User: The target is a bacterial addiction module antitoxin: MSHKVELTPKAEKYLKSMPKKFARQIIGKLELLGENPRPRGCKKIKADKERFRIHSGNYRIIYEVRDNVLLVLVIRIDHRQGVYKRHIRSIT

The starting antibody Fv is: VH: QVQLVESGGGLVQPGGSLRLSCAASGLTLSSYYMNWVRQAPGKGLEWVSVILKAGIEYYADSVKGRFTISRHNSKNTLYLEMNSLRPEDTAVYYCARSRGVGSTPFDVWGQGTTVTVSS VL: DIQLTQSPSSLSASVGDRVTITCQASQDIDDELNWYQQKPGKAPKLLIYDASKLHTGVPSRFSASGSGTDFTFTISSLQPEDIATYYCQHEPNYSLFNYTFGGGTKVEIK

Co-folded model of the target and the binder:
């Protein structure tokens, strides 16, 4: 069974604002989450919310998996510079 | 043989609703990006909506909030649910296949179904 | 938003003539431009993709070139069956999947 992929307004807005080449690459990775929401290389961020992270180049994609309704919700997309600060990780 | 066949067009009053269907044969719709493209009488082509492989949807600004694209995978059928129809929605509606993001062409088209919105 | 301006809007030519249509993009779109043929009462048909690549089964009298903002579509020797409207098409700039078509060029035989 495949999961439907949806984006929050914030994630969609960010995706529309980036260079088209990188947006295309990210869309490709989001499409793969529909078939496999927990691909090799994903990293779990919040166990109680089933939240995960994957990368596309220098971009980080944060998403939530809701298996009971077959949904992947893309929470936000951001650029990796500033990802490595400890307080930023605790907010996500 | 790859084929797309639209149906469900007709005459409807302003403010009305209509659902278009696009039946596919020779291809699995969920393996492609599926589009609706329309053409008003005597006018050029206008893209309307797309549904991606995983179900991500995009809409032209002119139809956002009024039209809903959807896909039934087991029936291999694409839909366009049109609400709050206006005279300017009068057009031939085509379904068309594209392969992915970027400037990928619409390489398979249906023959179209006509929607007329008139009082 | 990227706008595509096709020129001319219509033309008449004789069988055997060389026909040239241009498409101008409001911004640099590299080679991301496709060309379609639409005969009266029919659905569009893909002719050329990525600015210059001929789609499978398209006759060699059709060609195209260009990159950046200026694109050209050519029929080397116009045939009666080439009566159609021709459209250029591009994916929108930063608004993904909001595809843009040119206004079309109607080609007729004198």
């Amino acid at each position: 069974m495949s999961h439907k992929v949806e984006l929050t307004p914030k994630a969609e807005k960010y995706l529309k604002s980036m260079p088209k080449k990188f947006a295309r690459q990210i869309i490709g990775k989001l499409e793969l989450l529909g078939e496999n929401p927990r691909p090799r290389g994903c990293k779990k961020i919040k166990a109680d919310k089933e939240r995960f992270r994957i990368h596309s180049g220098n971009y980080r994609i944060i998403y939530e998996v809701r298996d009971n309704v077959l949904l992947v919700l893309v929470i936000r997309i951001d650029h990796r510079q500033g990802v490595y600060k400890r307080h930023i990780r605790s907010i996500t | 043989q790859v084929q797309l066949v639209e149906s469900g067009g007709g005459l409807v009053q302003p403010g009305g609703s209509l659902r278009l269907s696009c039946a596919a044969s020779g291809l699995t719709l969920s393996s492609y990006y599926m589009n609706w493209v329309r053409q008003a009488p005597g006018k050029g082509l206008e893209w309307v909506s797309v549904i991606l492989k995983a179900g991500i949807e995009y809409y032209a600004d002119s139809v956002k909030g009024r039209f809903t694209i959807s896909r039934h995978n087991s029936k291999n059928t694409l839909y366009l649910e049109m609400n709050s129809l206006r005279p300017e929605d009068t057009a031939v509606y085509y379904c068309a296949r594209s392969r992915g993001v970027g400037s990928t062409p619409f390489d398979v088209w249906g023959q179209g179904t006509t929607v007329t919105v008139s009082s | 938003d990227i706008q595509l301006t096709q020129s001319p809007s219509s033309l008449s030519a004789s069988v055997g003539d060389r026909v040239t249509i241009t498409c101008q993009a409001s911004q640099d779109i590299d080679d991301e431009l496709n060309w379609y043929q639409q005969k009266p009462g029919k659905a569009p048909k893909l002719l050329i993709y990525d600015a210059s690549k001929l789609h499978t089964g398209v006759p060699s009298r059709f060609s195209a070139s260009g990159s950046g903002t200026d694109f050209t579509f050519t029929i080397s020797s116009l045939q009666p069956e080439d009566i159609a409207t021709y459209y250029c098409q591009h994916e929108p700039n930063y608004s993904l999947f909001n595809y843009t078509f040119g206004g079309g060029t109607k080609v007729e035989i004198k």

Reply: All structures and binding effects here are computed estimates that have not been tested experimentally.

User: Number each chain sequentially, with H: for heavy, L: for light and no prefix for the target. Label the H:Y33A mutant as a predicted gain, loss or neutral for binding.

Reply: A predicted loss. In CDR-H1, the H:Y33 ring rests against target E31, while alanine makes no lasting contact. L:H90 picks up a contact with K20, but that apparently does not compensate. The starting design remains the baseline.

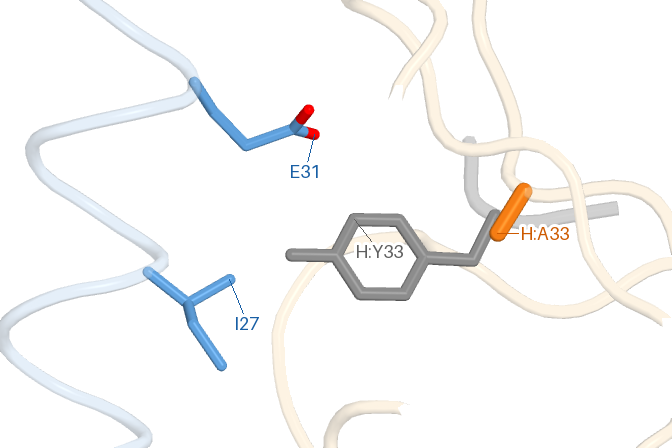
H:Y33A is shown near target I27 and E31, with the old side chain gray, the new one orange and target residues blue. Each close-up shows one of several predicted models, with close polar atoms joined by dashes; the text follows the consensus of the predictions, so the two can differ.

User: Would the antibody bind better or worse after H:Y33P, H:G55A and H:G102L?

Reply: Neither; predicted binding is similar. Proline gives up the tyrosine's contact with E31, and the salt bridge from H:E57 to K4 disappears. In exchange, H:A55 lies against K4 and H:L102 against R24, which the glycines only grazed. H:V101 also reaches E31, and L:L96 reaches K16. These changes may cancel out, and the baseline stays.

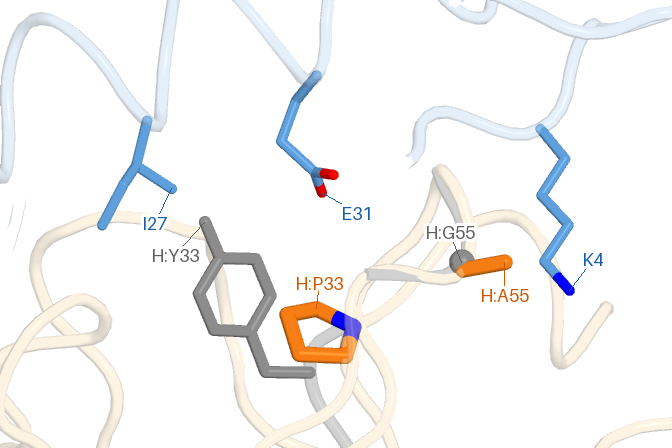
H:G55A and H:Y33P are shown with target K4, I27 and E31.

User: Which direction does affinity move with H:G55Y and L:Y94L?

Reply: Downward, by prediction. The mutant cannot be placed reliably, so its contacts are unknown. Tyrosine may crowd the spot where CDR-H2 passes K4 and V5, or leucine may poorly replace the CDR-L3 ring that lay against P19. Neither mutation is kept.

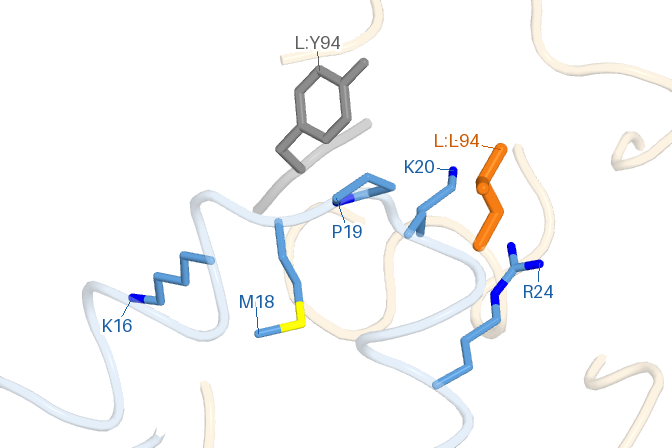
L:Y94L is overlaid on the baseline pose near target M18, P19 and K20.

User: Is H:G55E with H:Y58E a gain, a loss or neutral?

Reply: A large predicted loss, with no dependable binding geometry. H:Y58 leans on K16 in the baseline, and H:G55 sits beside K4. Glutamates might seem suited to those lysines, but losing an aromatic surface and a flexible glycine probably costs more than the charges offer.

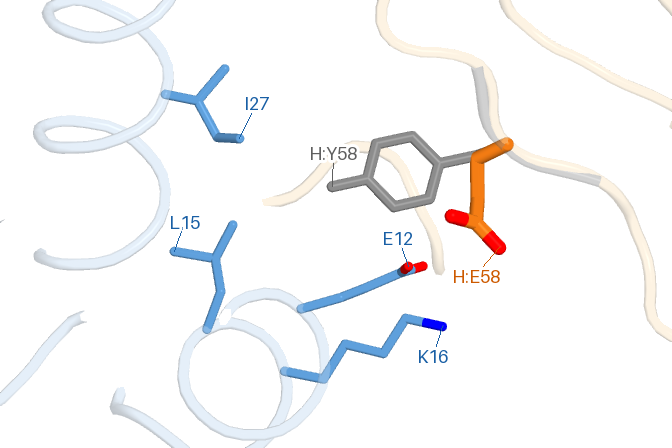
H:Y58E is overlaid on the baseline pose beside target E12, L15, K16 and I27.

User: Would the antibody bind better or worse after H:G102K alone?

Reply: Better, in the model. The CDR-H3 glycine only brushes R24, and lysine has no persistent target contact, so direct contacts do not explain the gain. Elsewhere, H:Y33 gains a hydrogen bond to E31, which suggests an indirect effect. H:G102K joins the baseline.

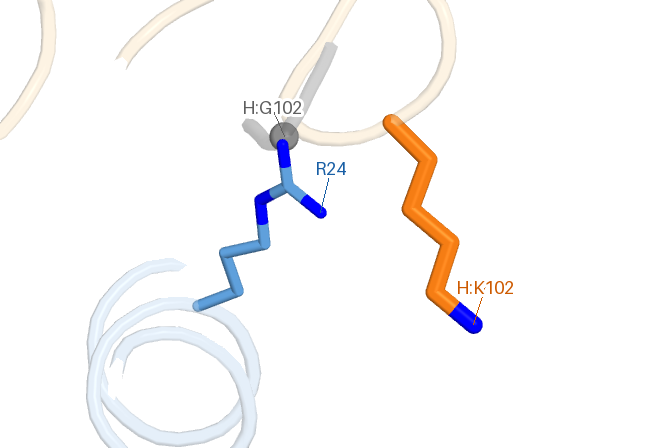
H:G102K is shown with target R24.

User: Where does affinity go with H:L52P, L:E32D and L:S95E?

Reply: Sharply downward, by prediction, and the mutant's placement is uncertain. In the baseline, H:L52 contacts E31, L:E32 forms salt bridges with K20 and R24, and L:S95 skims K16. Proline could distort CDR-H2, and the shorter aspartate could fall short of its partners, but the three effects cannot be separated.

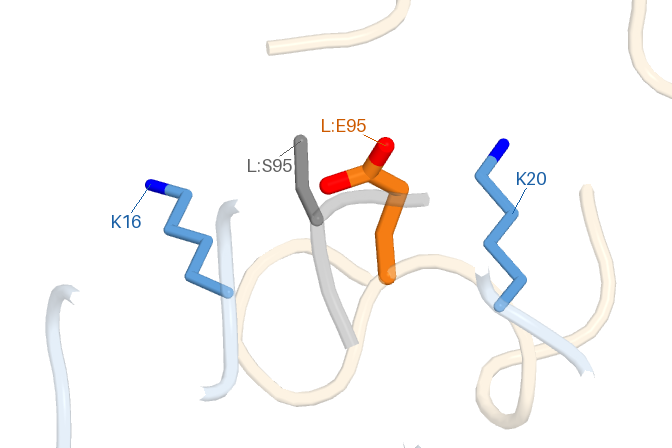
L:S95E is shown with target K16 and K20.

User: How would you label H:I56T, L:Y94W and L:L96Y together: gain, loss or neutral?

Reply: A large predicted loss. H:I56 nestles against V5, L7 and L30, a hydrophobic patch that likely suits the smaller, polar threonine poorly. L:Y94 contacts K20 in this baseline, while L:L96 has no stable partner. Larger rings there might crowd CDR-L3, though there is no trustworthy mutant complex to check.

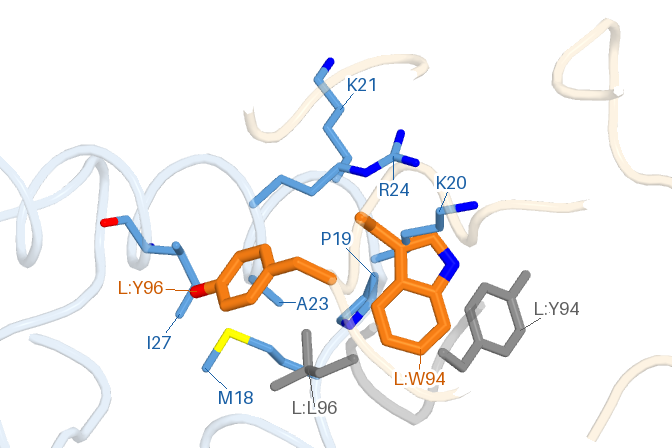
L:Y94W and L:L96Y are overlaid on the baseline pose near target P19, K20, A23 and R24.

User: Would it bind better or worse with H:L52K, H:V101D and L:S95A?

Reply: Much worse, according to the prediction, which settles on no clear arrangement. In the baseline, H:L52 lies against E31, and H:V101 against R24 and I27. The new charges look complementary to E31 and R24, but these sites may depend on nonpolar packing, especially beside I27. L:S95 has only a glancing contact with K16.

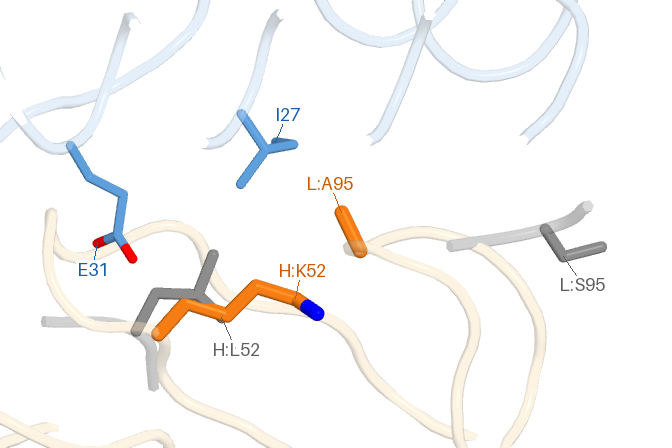
L:S95A and H:L52K are overlaid on the baseline pose with target I27 and E31.

User: Which way does affinity move with L:E91Q?

Reply: Downward, in the model. Neither the glutamate nor the glutamine holds a consistent target contact from this CDR-L3 position, so contacts leave the result unexplained. Removing a negative charge may weaken longer-range attraction to K20 and R24. The baseline keeps glutamate.

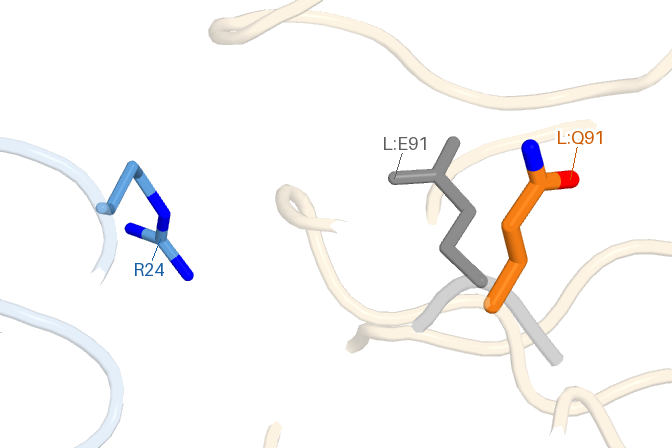
L:E91Q is shown with target R24.

User: Gain, loss or neutral for H:I56A?

Reply: A large predicted loss. Isoleucine reaches V5, L7 and L30, and with alanine the antibody has no well-defined position on the target. Because this mutation stands alone, it is good evidence that filling the hydrophobic patch helps anchor the modeled complex.

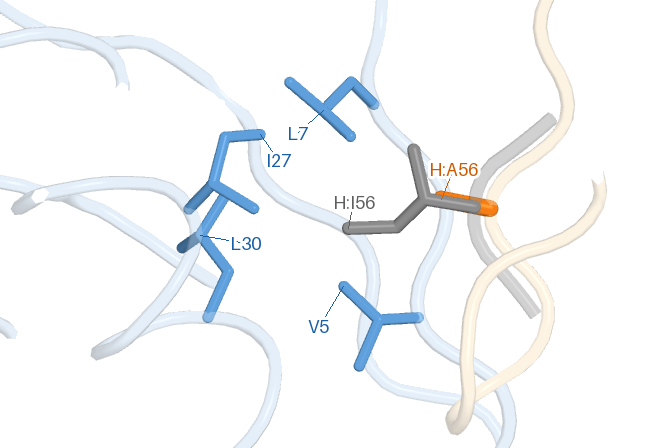
H:I56A is overlaid on the baseline pose beside target V5, L7, I27 and L30.

User: Would the antibody bind better or worse after H:A54K?

Reply: Far worse, by prediction. H:A54 fits against V5 and E31, and its backbone hydrogen-bonds to E31 and to the V5 backbone. The lysine mutant yields no reliable complex. Its long side chain probably cannot fit where the chains approach so closely, despite the nearby acid.

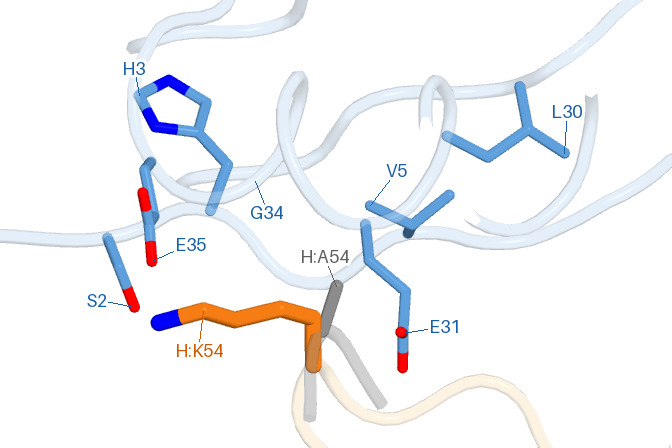
H:A54K is shown among target V5, L30, E31 and G34.

User: In which direction do H:Y33H and L:E32Y take affinity?

Reply: Steeply downward, as computed, with the new contacts unresolved. H:Y33 both touches and hydrogen-bonds to E31, which the shorter histidine may not manage. In CDR-L1, tyrosine lacks the charge that pairs L:E32 with K20 and R24. Either change could be responsible.

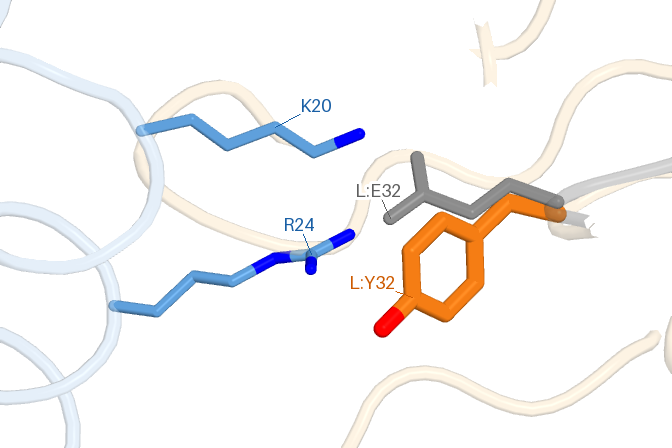
L:E32Y is overlaid on the baseline pose with target K20 and R24.

User: Label L:P92L with L:L96P as gain, loss or neutral.

Reply: A predicted gain. L:P92 only grazes R24, L:L96 has no regular partner, and neither replacement makes a lasting target contact. However, H:Y58 gains a hydrogen bond to E12. Moving the proline may reshape CDR-L3 and shift how the antibody sits. Both mutations join H:G102K in the baseline.

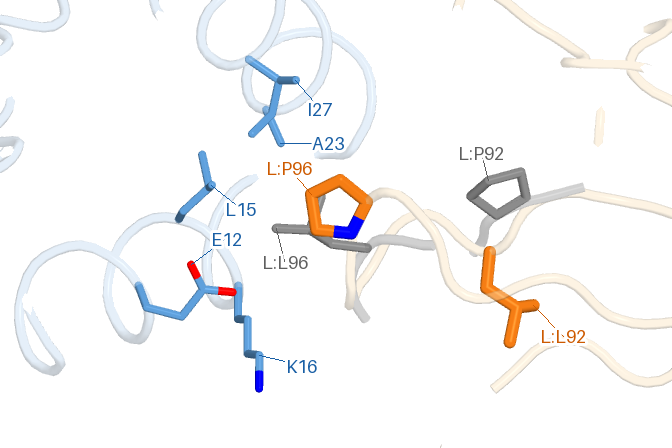
L:L96P and L:P92L are shown with target E12, K16, A23 and I27.

User: Better or worse after H:A54K, H:K102Y and L:Y94E?

Reply: Much worse in the prediction, with no credible placement. H:K102 and L:Y94 only brush R24 and K16, respectively, in this baseline, whereas H:A54 still sits close against V5 and E31. H:A54K is very damaging alone, so it is the likeliest cause, and little can be concluded about the other two.

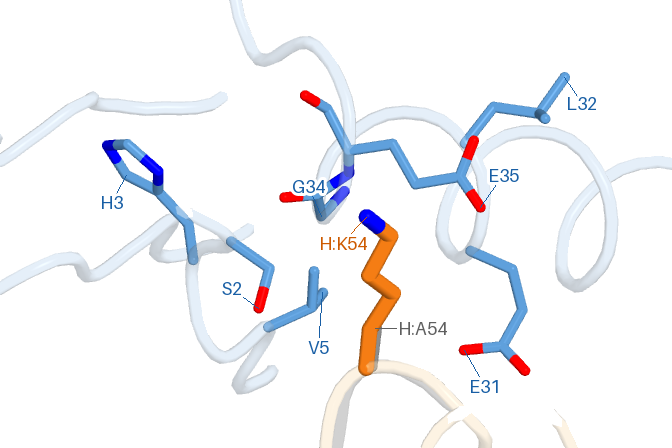
H:A54K is overlaid on the baseline pose near target V5, E31 and G34.

User: Which way does affinity go with H:Y58F, H:K102W and L:P96I?

Reply: Upward, by prediction. Without the hydroxyl, H:F58 loses the hydrogen bond to E12, but its ring settles among L7, E12, L15, K16 and I27. H:W102 lies along R24 and Q25, where lysine only skimmed R24. L:I96 meets A23 and R24, where proline had no firm contact.

Around them, H:L52 reaches I27, framework H:K64 forms a salt bridge with E12, and the H:V101 backbone hydrogen-bonds to R24. Broader nonpolar coverage of the target's helices plausibly explains the gain, though no single mutation can be credited. All three enter the baseline.

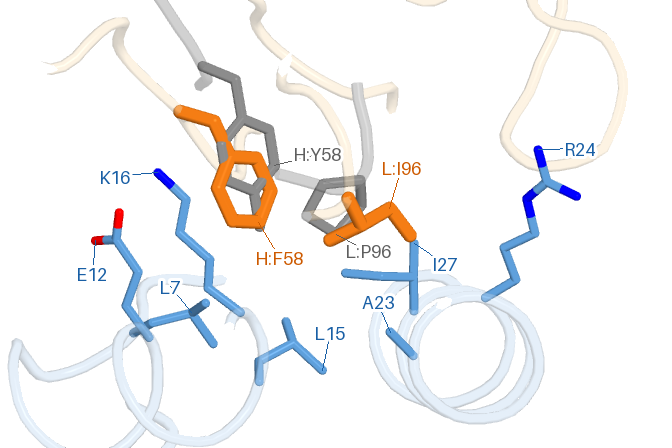
H:Y58F and L:P96I are shown with target L7, E12, L15, K16, A23, R24 and I27.

User: Is H:G55T a gain, a loss or neutral?

Reply: A large predicted loss. The glycine's backbone hydrogen bond to K4 gives way to simple contact from threonine. Next door, H:A54 loses both its backbone hydrogen bond and its packing with V5, and H:I56 loses L7. The branched side chain probably disturbs a loop shape that glycine adopts easily, so glycine stays.

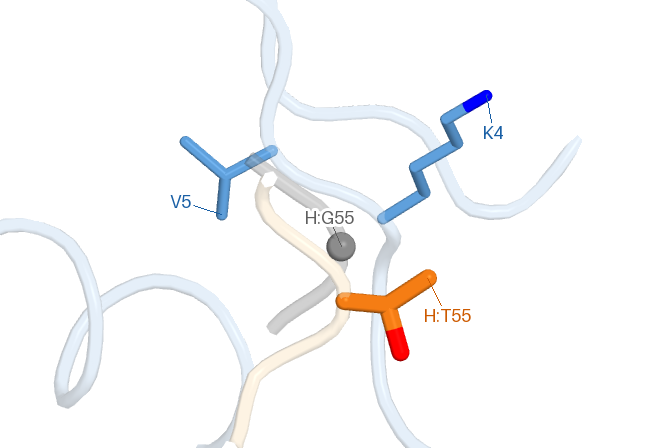
H:G55T is shown with target K4 and V5.

User: Which design comes out best overall?

Reply: The one carrying H:Y58F, H:G102W, L:P92L and L:L96I relative to the start. It is predicted to bind far better than the starting antibody, and its interface is modeled with confidence.

Its sequence is: VH: QVQLVESGGGLVQPGGSLRLSCAASGLTLSSYYMNWVRQAPGKGLEWVSVILKAGIEFYADSVKGRFTISRHNSKNTLYLEMNSLRPEDTAVYYCARSRGVWSTPFDVWGQGTTVTVSS VL: DIQLTQSPSSLSASVGDRVTITCQASQDIDDELNWYQQKPGKAPKLLIYDASKLHTGVPSRFSASGSGTDFTFTISSLQPEDIATYYCQHELNYSIFNYTFGGGTKVEIK

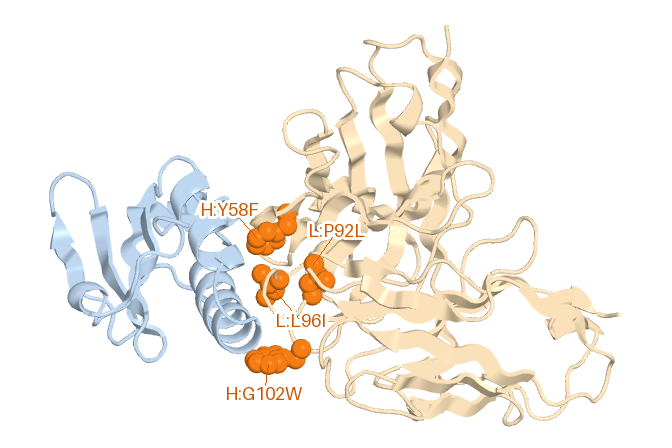
The whole final complex shows the target in pale blue, the antibody in pale orange and side chains that differ from the start as orange spheres.

User: What does this target want from a binder?

Reply: The predictions favor a CDR-H2 that fits tightly against the target strand at K4, V5 and L7. That means small H:A54 and H:G55 for backbone hydrogen bonding, and a substantial hydrophobic side chain at H:I56. On the helices, they favor H:Y33 and H:L52 against E31, and nonpolar H:V101 against R24 and I27. Aromatic H:F58 and H:W102 and aliphatic L:I96 extend that surface, though they are supported only as a group. Acidic L:E32 and L:E91 complement K20 and R24.

They argue against lysine at H:54, threonine at H:55, trimming H:I56 or H:Y33 to alanine, and neutralizing L:E91. Combinations that put charges at H:52, H:58 or H:101 also fare badly, so a nearby opposite charge seems a poor reason to give up a packing residue.